An exposed protein surface that mixes positive charge with small greasy patches poses a chemical problem: a binder has to compete with water for the charged groups while also fitting the hydrocarbon between them. The target here, a GAF domain-containing protein from Bacillaceae, offers such a site, with arginines, lysines and amide side chains lying among leucines, a valine and a proline.

The target sequence is: MEVIQVEIEQKLHDLCMNTSSDFSAIAHVDQGNQTIRWEYAHGYTNNRFKNMVIRPGKGLSGSVVRFGTTMILDIDTPDRQRTRLQYPIMLAENLVSAVAVPIQMNGKVGGVLLIGSRNEVKYSTEHVEHLKKVADEIAAIKK

The starting design, a 65-residue minibinder, is: NFEYDLTKEQEKLLSKLANIADEEVEKIGRKLTPEEIKKILKEVFDEELPEGVTFKQLKYFYFGN

Predicted starting complex, target first:
């Protein structure tokens, strides 16, 4: 197991603990073909994330990559039950709340960092800012 | 949304089918294509998909595309 993998997996574990979330994951963006694949995860209940291939603009991670913005689906989100159906990772891991932020690398969105819960929760501004900080730490590790 | 407007019951059925596929993937020990999973579900279980769900929905549910 590579030192980088161990460090990233520890950050995902700590992230779940610090945000009271059930699941965390990192997606990688292939800059050549813009496909998005889940690379690391903590708290998964099955291996489906390992086989997912997402296009920009599709799903939660695809929207983060395409628009470069934070995406939140939580207790305050209008029509959240129906919107969640468009996000295969949320369906695969039975998540009902999630936040995803871009991981910036070399001036581009090179990845996505996600946290999620199997309960309806509110993800606060403090949770989002913490997630962004961890995303920056992950980007620094992967350089 | 127009792509996946699933009822709660349809989501449950898709989850059950995805769990069956997971069991077969574990037995084989490698990643499978959507076509291989379709063949396995048809051949191993001799099942038609439950009413109201399609293989396209299962493919999206399982593979994200």
């Amino acid at each position: 197991m590579e030192v980088i993998q161990v460090e990233i997996e520890q950050k995902l574990h700590d992230l779940c603990m610090n945000t009271s979330s059930d699941f965390s994951a990192i997606a990688h963006v292939d800059q050549g073909n813009q496909t998005i694949r889940w690379e690391y995860a903590h708290g998964y209940t099955n291996n489906r994330f390992k086989n997912m291939v997402i296009r920009p603009g599709k799903g939660l991670s695809g929207s983060v990559v395409r628009f470069g913005t934070t995406m939140i689906l939580d207790i305050d989100t209008p029509d959240r039950q129906r919107t969640r159906l468009q996000y295969p990772i949320m369906l695969a891991e039975n998540l009902v709340s999630a936040v995803a932020v871009p991981i910036q690398m070399n001036g581009k969105v090179g990845g996505v960092l996600l946290i999620g819960s199997r309960n309806e929760v509110k993800y606060s501004t403090e949770h989002v800012e913490h997630l962004k900080k961890v995303a920056d730490e992950i980007a620094a590790i992967k350089k | 949304n127009f792509e996946y407007d699933l009822t709660k019951e349809q989501e449950k059925l898709l989850s059950k089918l995805a769990n069956i596929a997971d069991e077969e993937v574990e037995k084989i020990g490698r990643k499978l294509t959507p076509e291989e999973i379709k063949k396995i579900l048809k051949e191993v279980f001799d099942e038609e998909l439950p009413e109201g769900v399609t293989f396209k929905q299962l493919k999206y549910f399982y593979f994200g595309n």

Every structure and every effect on binding described here is computed, and none is measured.

At the start, the binder's E3, D5, E11 and D22 form salt bridges with the target's K58, R82, R84 and R48, respectively. Binder L6 rests on target L85, and the aromatic run from Y60 to F63 in the binder's third helix supplies further packing. Substitutions always refer to the binder. Each mutant is compared with the baseline, the best design so far.

What does Y60I do together with D5P? D5P+Y60I is a poorer predicted binder. In the baseline, D5 pairs with target R82, while Y60 lies against target Q86 and P88 and hydrogen-bonds to the Q86 backbone. Proline has no charge and isoleucine no hydroxyl, so both polar links are presumably forfeited. The mutant cannot be placed reliably on the target.

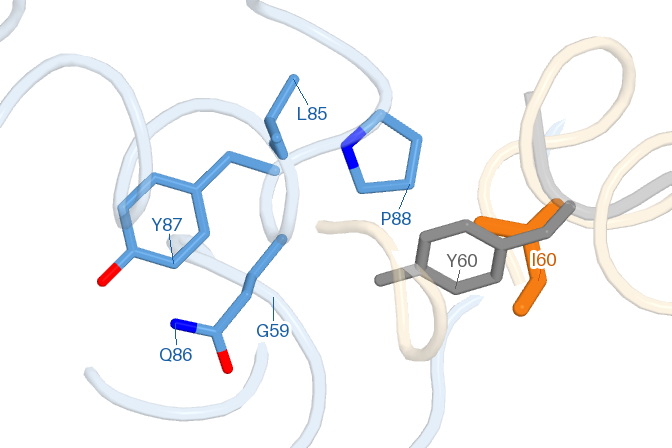
Y60I, laid onto the earlier design's pose near target L85, Q86 and P88, with the old side chain gray, the new one orange and target residues blue. Throughout, dashed lines are the polar contacts of just the one model drawn; the text counts only contacts that most of the models share.

How does S15Y+F63M fare? It underperforms in silico. S15 only grazes target R48, whereas F63 packs against target N51 and makes a backbone hydrogen bond with target V53. One substitution adds a ring and the other removes one, but without a trustworthy model of the complex, neither can be singled out.

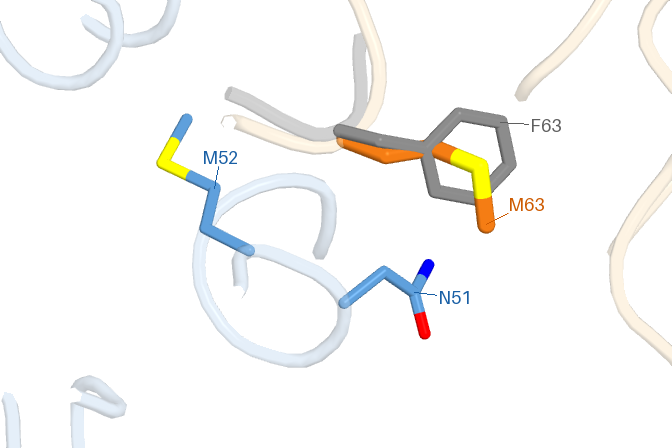
F63M beside target N51 and M52.

What happens with L6R+F61L? The pair is predicted to destabilize the complex, and its binding mode is uncertain. Binder L6 and F61 originally cover target L85 and L91. Arginine brings positive charge to an already positive site and leucine offers less surface than phenylalanine, either of which could weaken this hydrophobic patch.

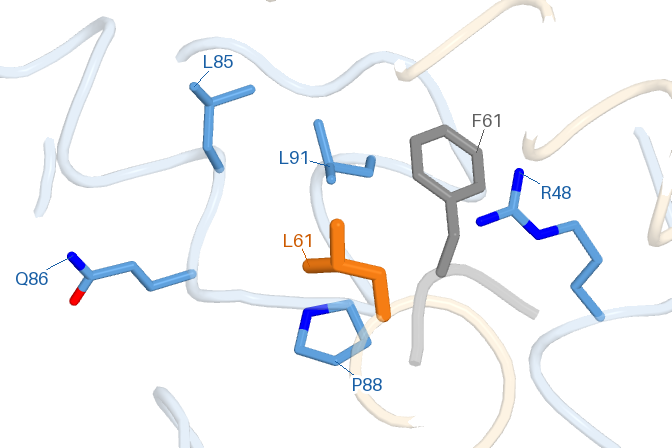
F61L with target L85, P88 and L91.

What if the first helix trades two acids for hydroxyls, in D22T+E26S? This mutant is a poorer predicted binder, with no dependable placement. E26 hardly reaches target N47, but D22 both packs and pairs with target R48. Threonine cannot form that salt bridge, making it the likelier cause.

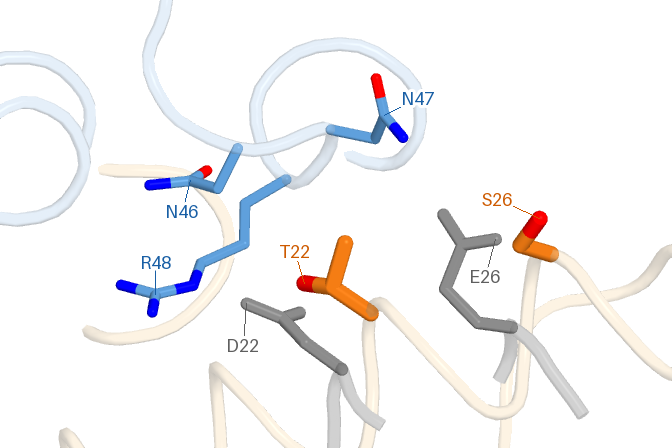
D22T and E26S, laid onto the earlier pose, near target N47 and R48.

And if two acids keep their charge but shorten, in E11D+E26D? The mutant underperforms in silico and yields no convincing complex. E26 is peripheral, while E11 pairs with target R84. Aspartate is one methylene shorter and less comfortable in a helix, so charge alone may not suffice at position 11.

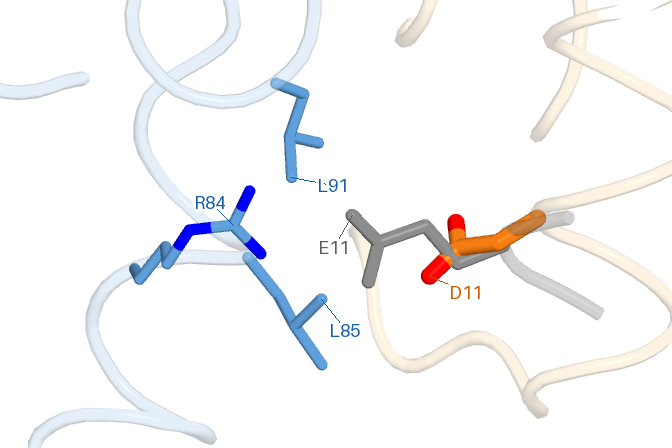
E11D, laid onto the earlier pose, near target R84 and L85.

How does the design respond to D22P+F61N? The change is predicted to destabilize the complex. Proline removes the acid facing target R48 and tends to break helices, while asparagine replaces the ring on target L91 with a small polar group. Both are plausible causes, though the mutant's position is too uncertain to check.

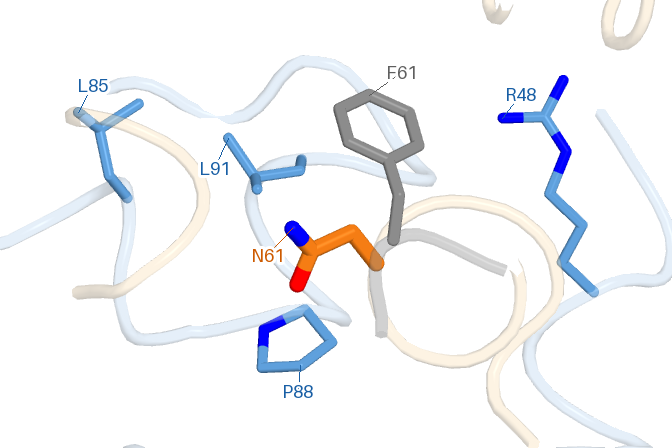
F61N, laid onto the earlier pose, near target P88 and L91.

What comes of N1E+F61L? It is a poorer predicted binder, again without a reliable arrangement. Binder N1 merely brushes target Q86, so suspicion falls on the lost ring against target L91. Every mutant so far that replaces F61 loses ground, although none changes it alone.

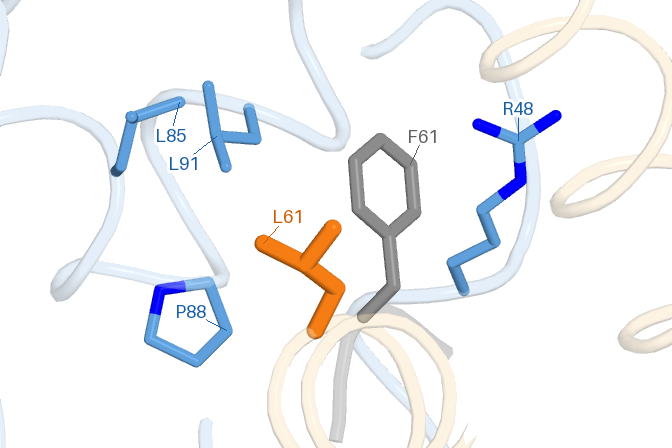
F61L near target R48, L85 and L91.

What is the effect of two new tyrosines, A18Y+F63Y? The pair underperforms in silico. A18 sits against target R48, where a large ring might not fit, and Y63 adds a hydroxyl to the ring that meets target N51. No credible complex emerges to separate these possibilities.

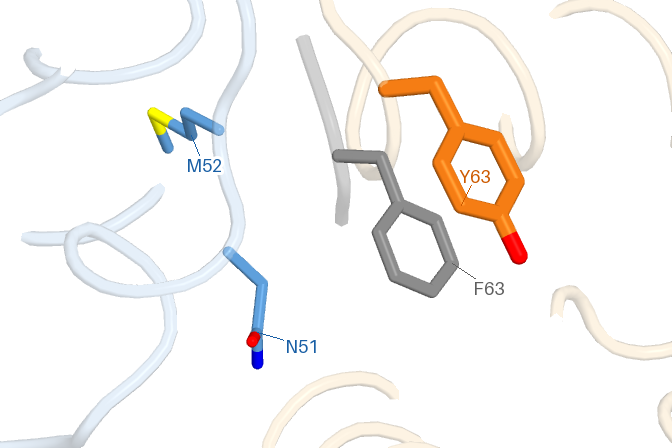
F63Y beside target N51 and M52.

What about two new rings in L6F+S15Y? This mutant is a far better predicted binder and becomes the baseline. F6 packs on target L85 as leucine did, and Y15 makes no consistent target contact. Elsewhere, binder F2 settles on target D79 and binder Y60 gains a hydrogen bond to the target L85 backbone. Binder K31 stops packing on target N51, and binder F63 loses its backbone bond to target V53. The broader ring at position 6 may help seat the neighboring loop, but the contacts do not establish which substitution is responsible.

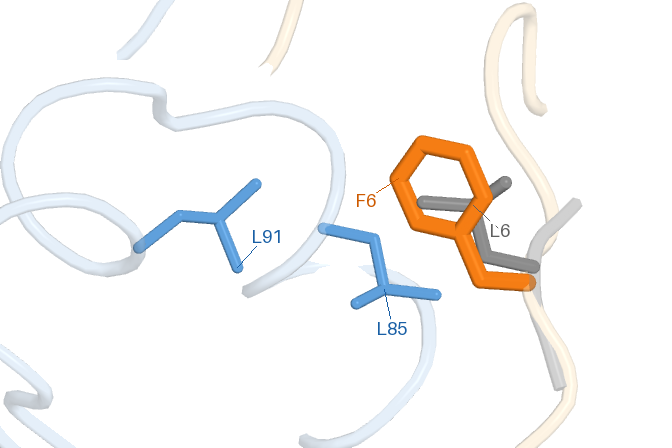
L6F with target L85 and L91.

How does A18Q+P34V compare with this baseline? It underperforms by a wide margin in silico, with no reliable placement. A18 and P34 only skim target R48 and N51, respectively, so lost contacts explain little. Glutamine might crowd the interface, or valine might disturb the binder's second helix.

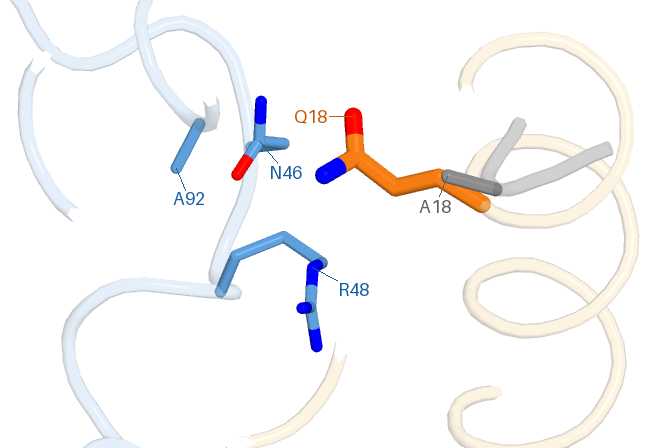
A18Q near target N46, R48 and A92.

Can aromatic rings stand in for polar groups, as in D5W+N19Y? The pair is predicted to destabilize the complex severely, leaving its geometry unresolved. D5 forms a salt bridge with target R82, and N19 hydrogen-bonds to target R48. Rings can stack on arginine, but here they apparently fail to replace compact polar partners.

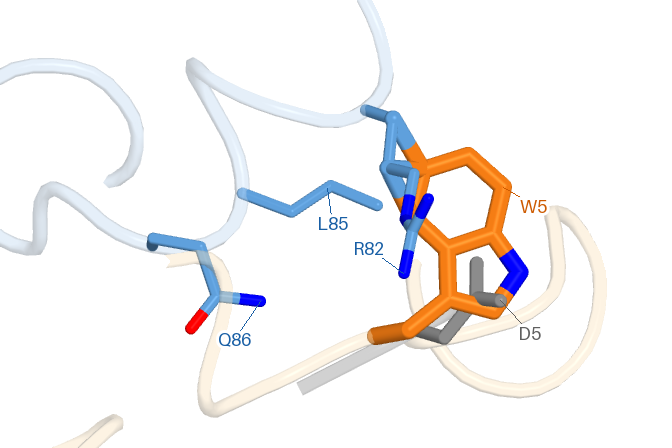
D5W near target R82, L85 and Q86.

What follows from Y62E+F63W? The mutant is a much poorer predicted binder and finds no well-defined position. Y62 packs against target R48, and F63 against target N51. Glutamate could complement the arginine's charge but gives up the flat packing surface, and tryptophan may be too bulky at position 63.

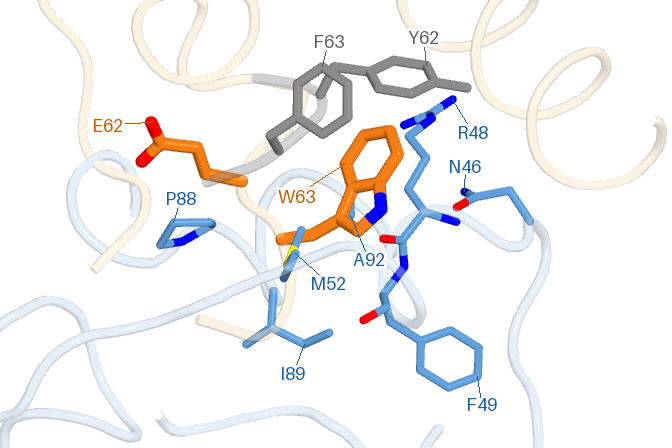
Y62E and F63W, laid onto the earlier pose, near target R48, M52 and P88.

What does Y60W+F63M do to the same helix? It outperforms the baseline in silico, and both substitutions are carried forward. W60 keeps the hydrogen bond to the target L85 backbone, loses the one to Q86, and packs on target Q86 as well as P88. M63 leaves target N51 and lightly touches M52 and V53. Binder L32 now bonds to N51 through its backbone, and binder P34 packs on V53. The larger ring and the flexible methionine may together allow a closer fit. The baseline now contains S15Y and F63M, which lost ground as a pair earlier, so context matters.

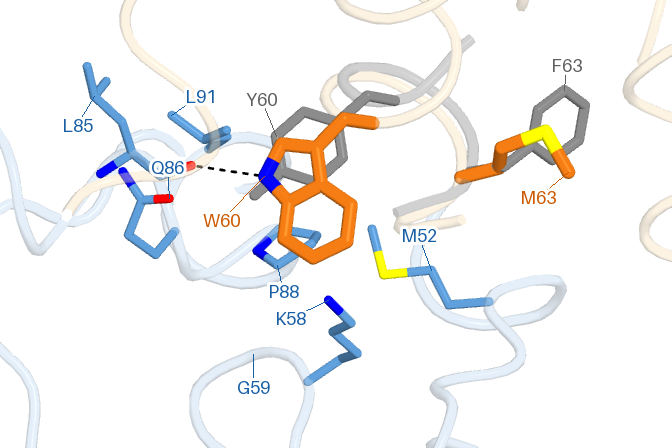
Y60W and F63M with target M52, L85, Q86 and P88.

How do two aspartates, N19D+E26D, affect the design? Predicted binding is essentially unchanged, and the baseline stays. D19 turns a hydrogen bond with target R48 into a salt bridge, while D26 loses the hydrogen bond that E26 now makes with target N47. Binder Y15 also gains hydrogen bonds to target R84, N94 and the L91 backbone. The extra polar contacts bring no net benefit, perhaps because these groups must give up water to form them.

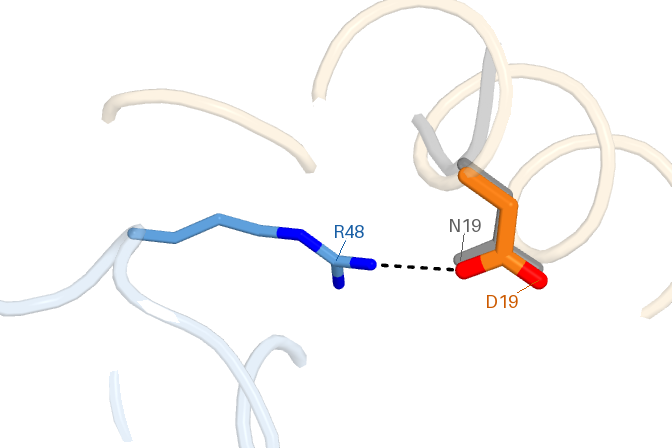
N19D beside target R48.

What if E26D accompanies a different substitution, in E11Q+E26D? This mutant is predicted to destabilize the complex greatly. Q11 lies on target L85 instead of pairing with target R84, and D26 again barely reaches target N47. Binder Y15 gains packing on target L91, but binder L32 and W60 lose their hydrogen bonds to target N51 and L85. Since E26D is tolerated alongside N19D, the missing charge at position 11 is the likelier cause.

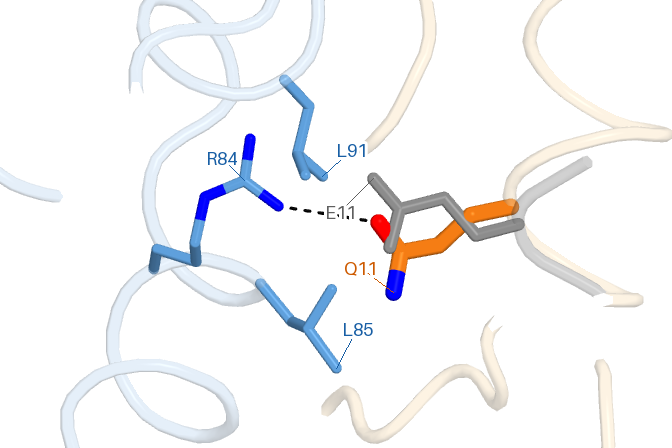
E11Q with target R84, L85 and L91.

How does histidine serve at two positions, in F6H+M63H? The mutant underperforms badly in silico and cannot be positioned with confidence. Baseline F6 covers target L85 and L91, while M63 makes only glancing contact with target M52 and V53. Histidine is aromatic but more polar, and probably suits the two leucines less well.

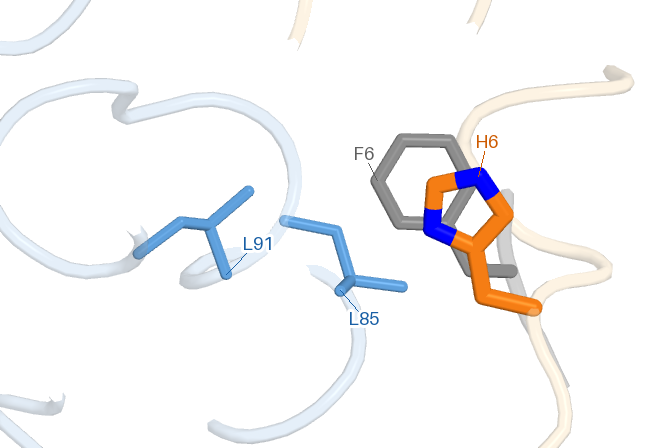
F6H near target L85 and L91.

What is the result of F2E+W60A? It is a far poorer predicted binder, with no settled binding mode. F2 spreads across target D79, R82, T83 and Q86, and W60 covers target Q86 and P88 while bonding to the L85 backbone. Removing both rings probably strips away much of the packing around Q86, and glutamate may also repel D79.

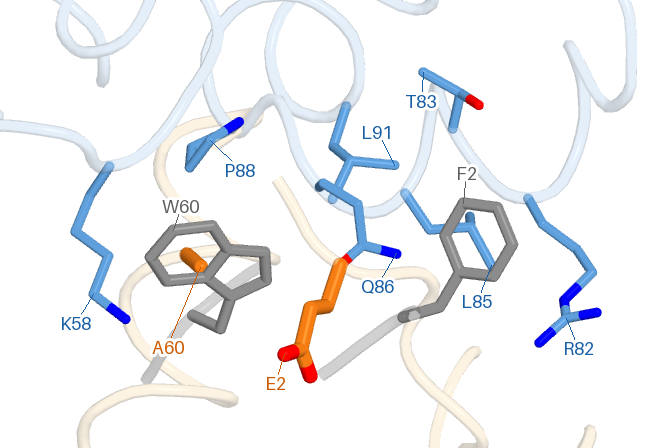
W60A and F2E, laid onto the earlier pose, near target R82, Q86 and P88.

How does F2Y+E26D fare? It outperforms the baseline in silico and replaces it. Y2 retains the packing on target D79, R82, T83 and Q86 and adds a hydrogen bond to D79, while D26 gives up the bond to target N47. Tyrosine's hydroxyl is the plausible source of the gain, though it is not tested alone.

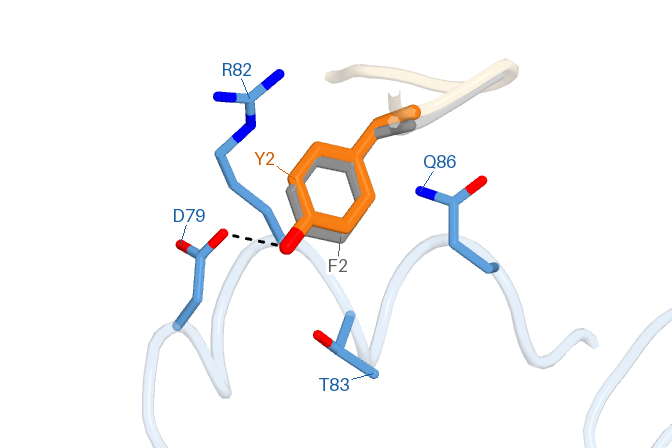
F2Y with target D79, R82, T83 and Q86.

The best design overall carries F2Y+L6F+S15Y+E26D+Y60W+F63M. It is a far better predicted binder than the start, and its interface is modelled with confidence.

Its sequence is: NYEYDFTKEQEKLLYKLANIADEEVDKIGRKLTPEEIKKILKEVFDEELPEGVTFKQLKWFYMGN

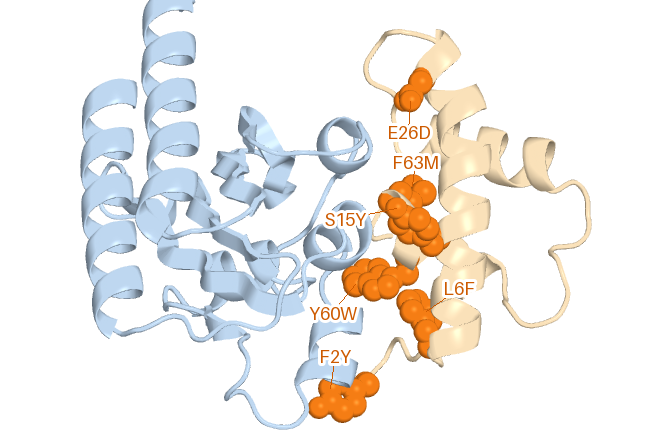
The whole final complex, with the target pale blue, the binder pale orange and side chains that differ from the start as orange spheres.

For this target, the predictions favor aromatic packing supported by well-placed acids, although paired substitutions leave individual contributions uncertain. On the binder, they favor tyrosine at position 2 to bond with target D79, phenylalanines at 6 and 61 against target L85 and L91, and tryptophan at 60 over target Q86 and P88, where it also bonds to the L85 backbone. They favor keeping binder D5, E11 and D22 opposite target R82, R84 and R48, with binder N19 and Y62 also attending R48. Binder E3 pairs with target K58 but is untested. Position 18 seems best left small, methionine is accommodated at 63, and the bond from position 26 to target N47 appears dispensable. The predictions argue against shrinking the interface rings, placing polar side chains against the target's leucines, shortening or neutralizing binder E11, and trading the arginines' polar partners for bulk or proline.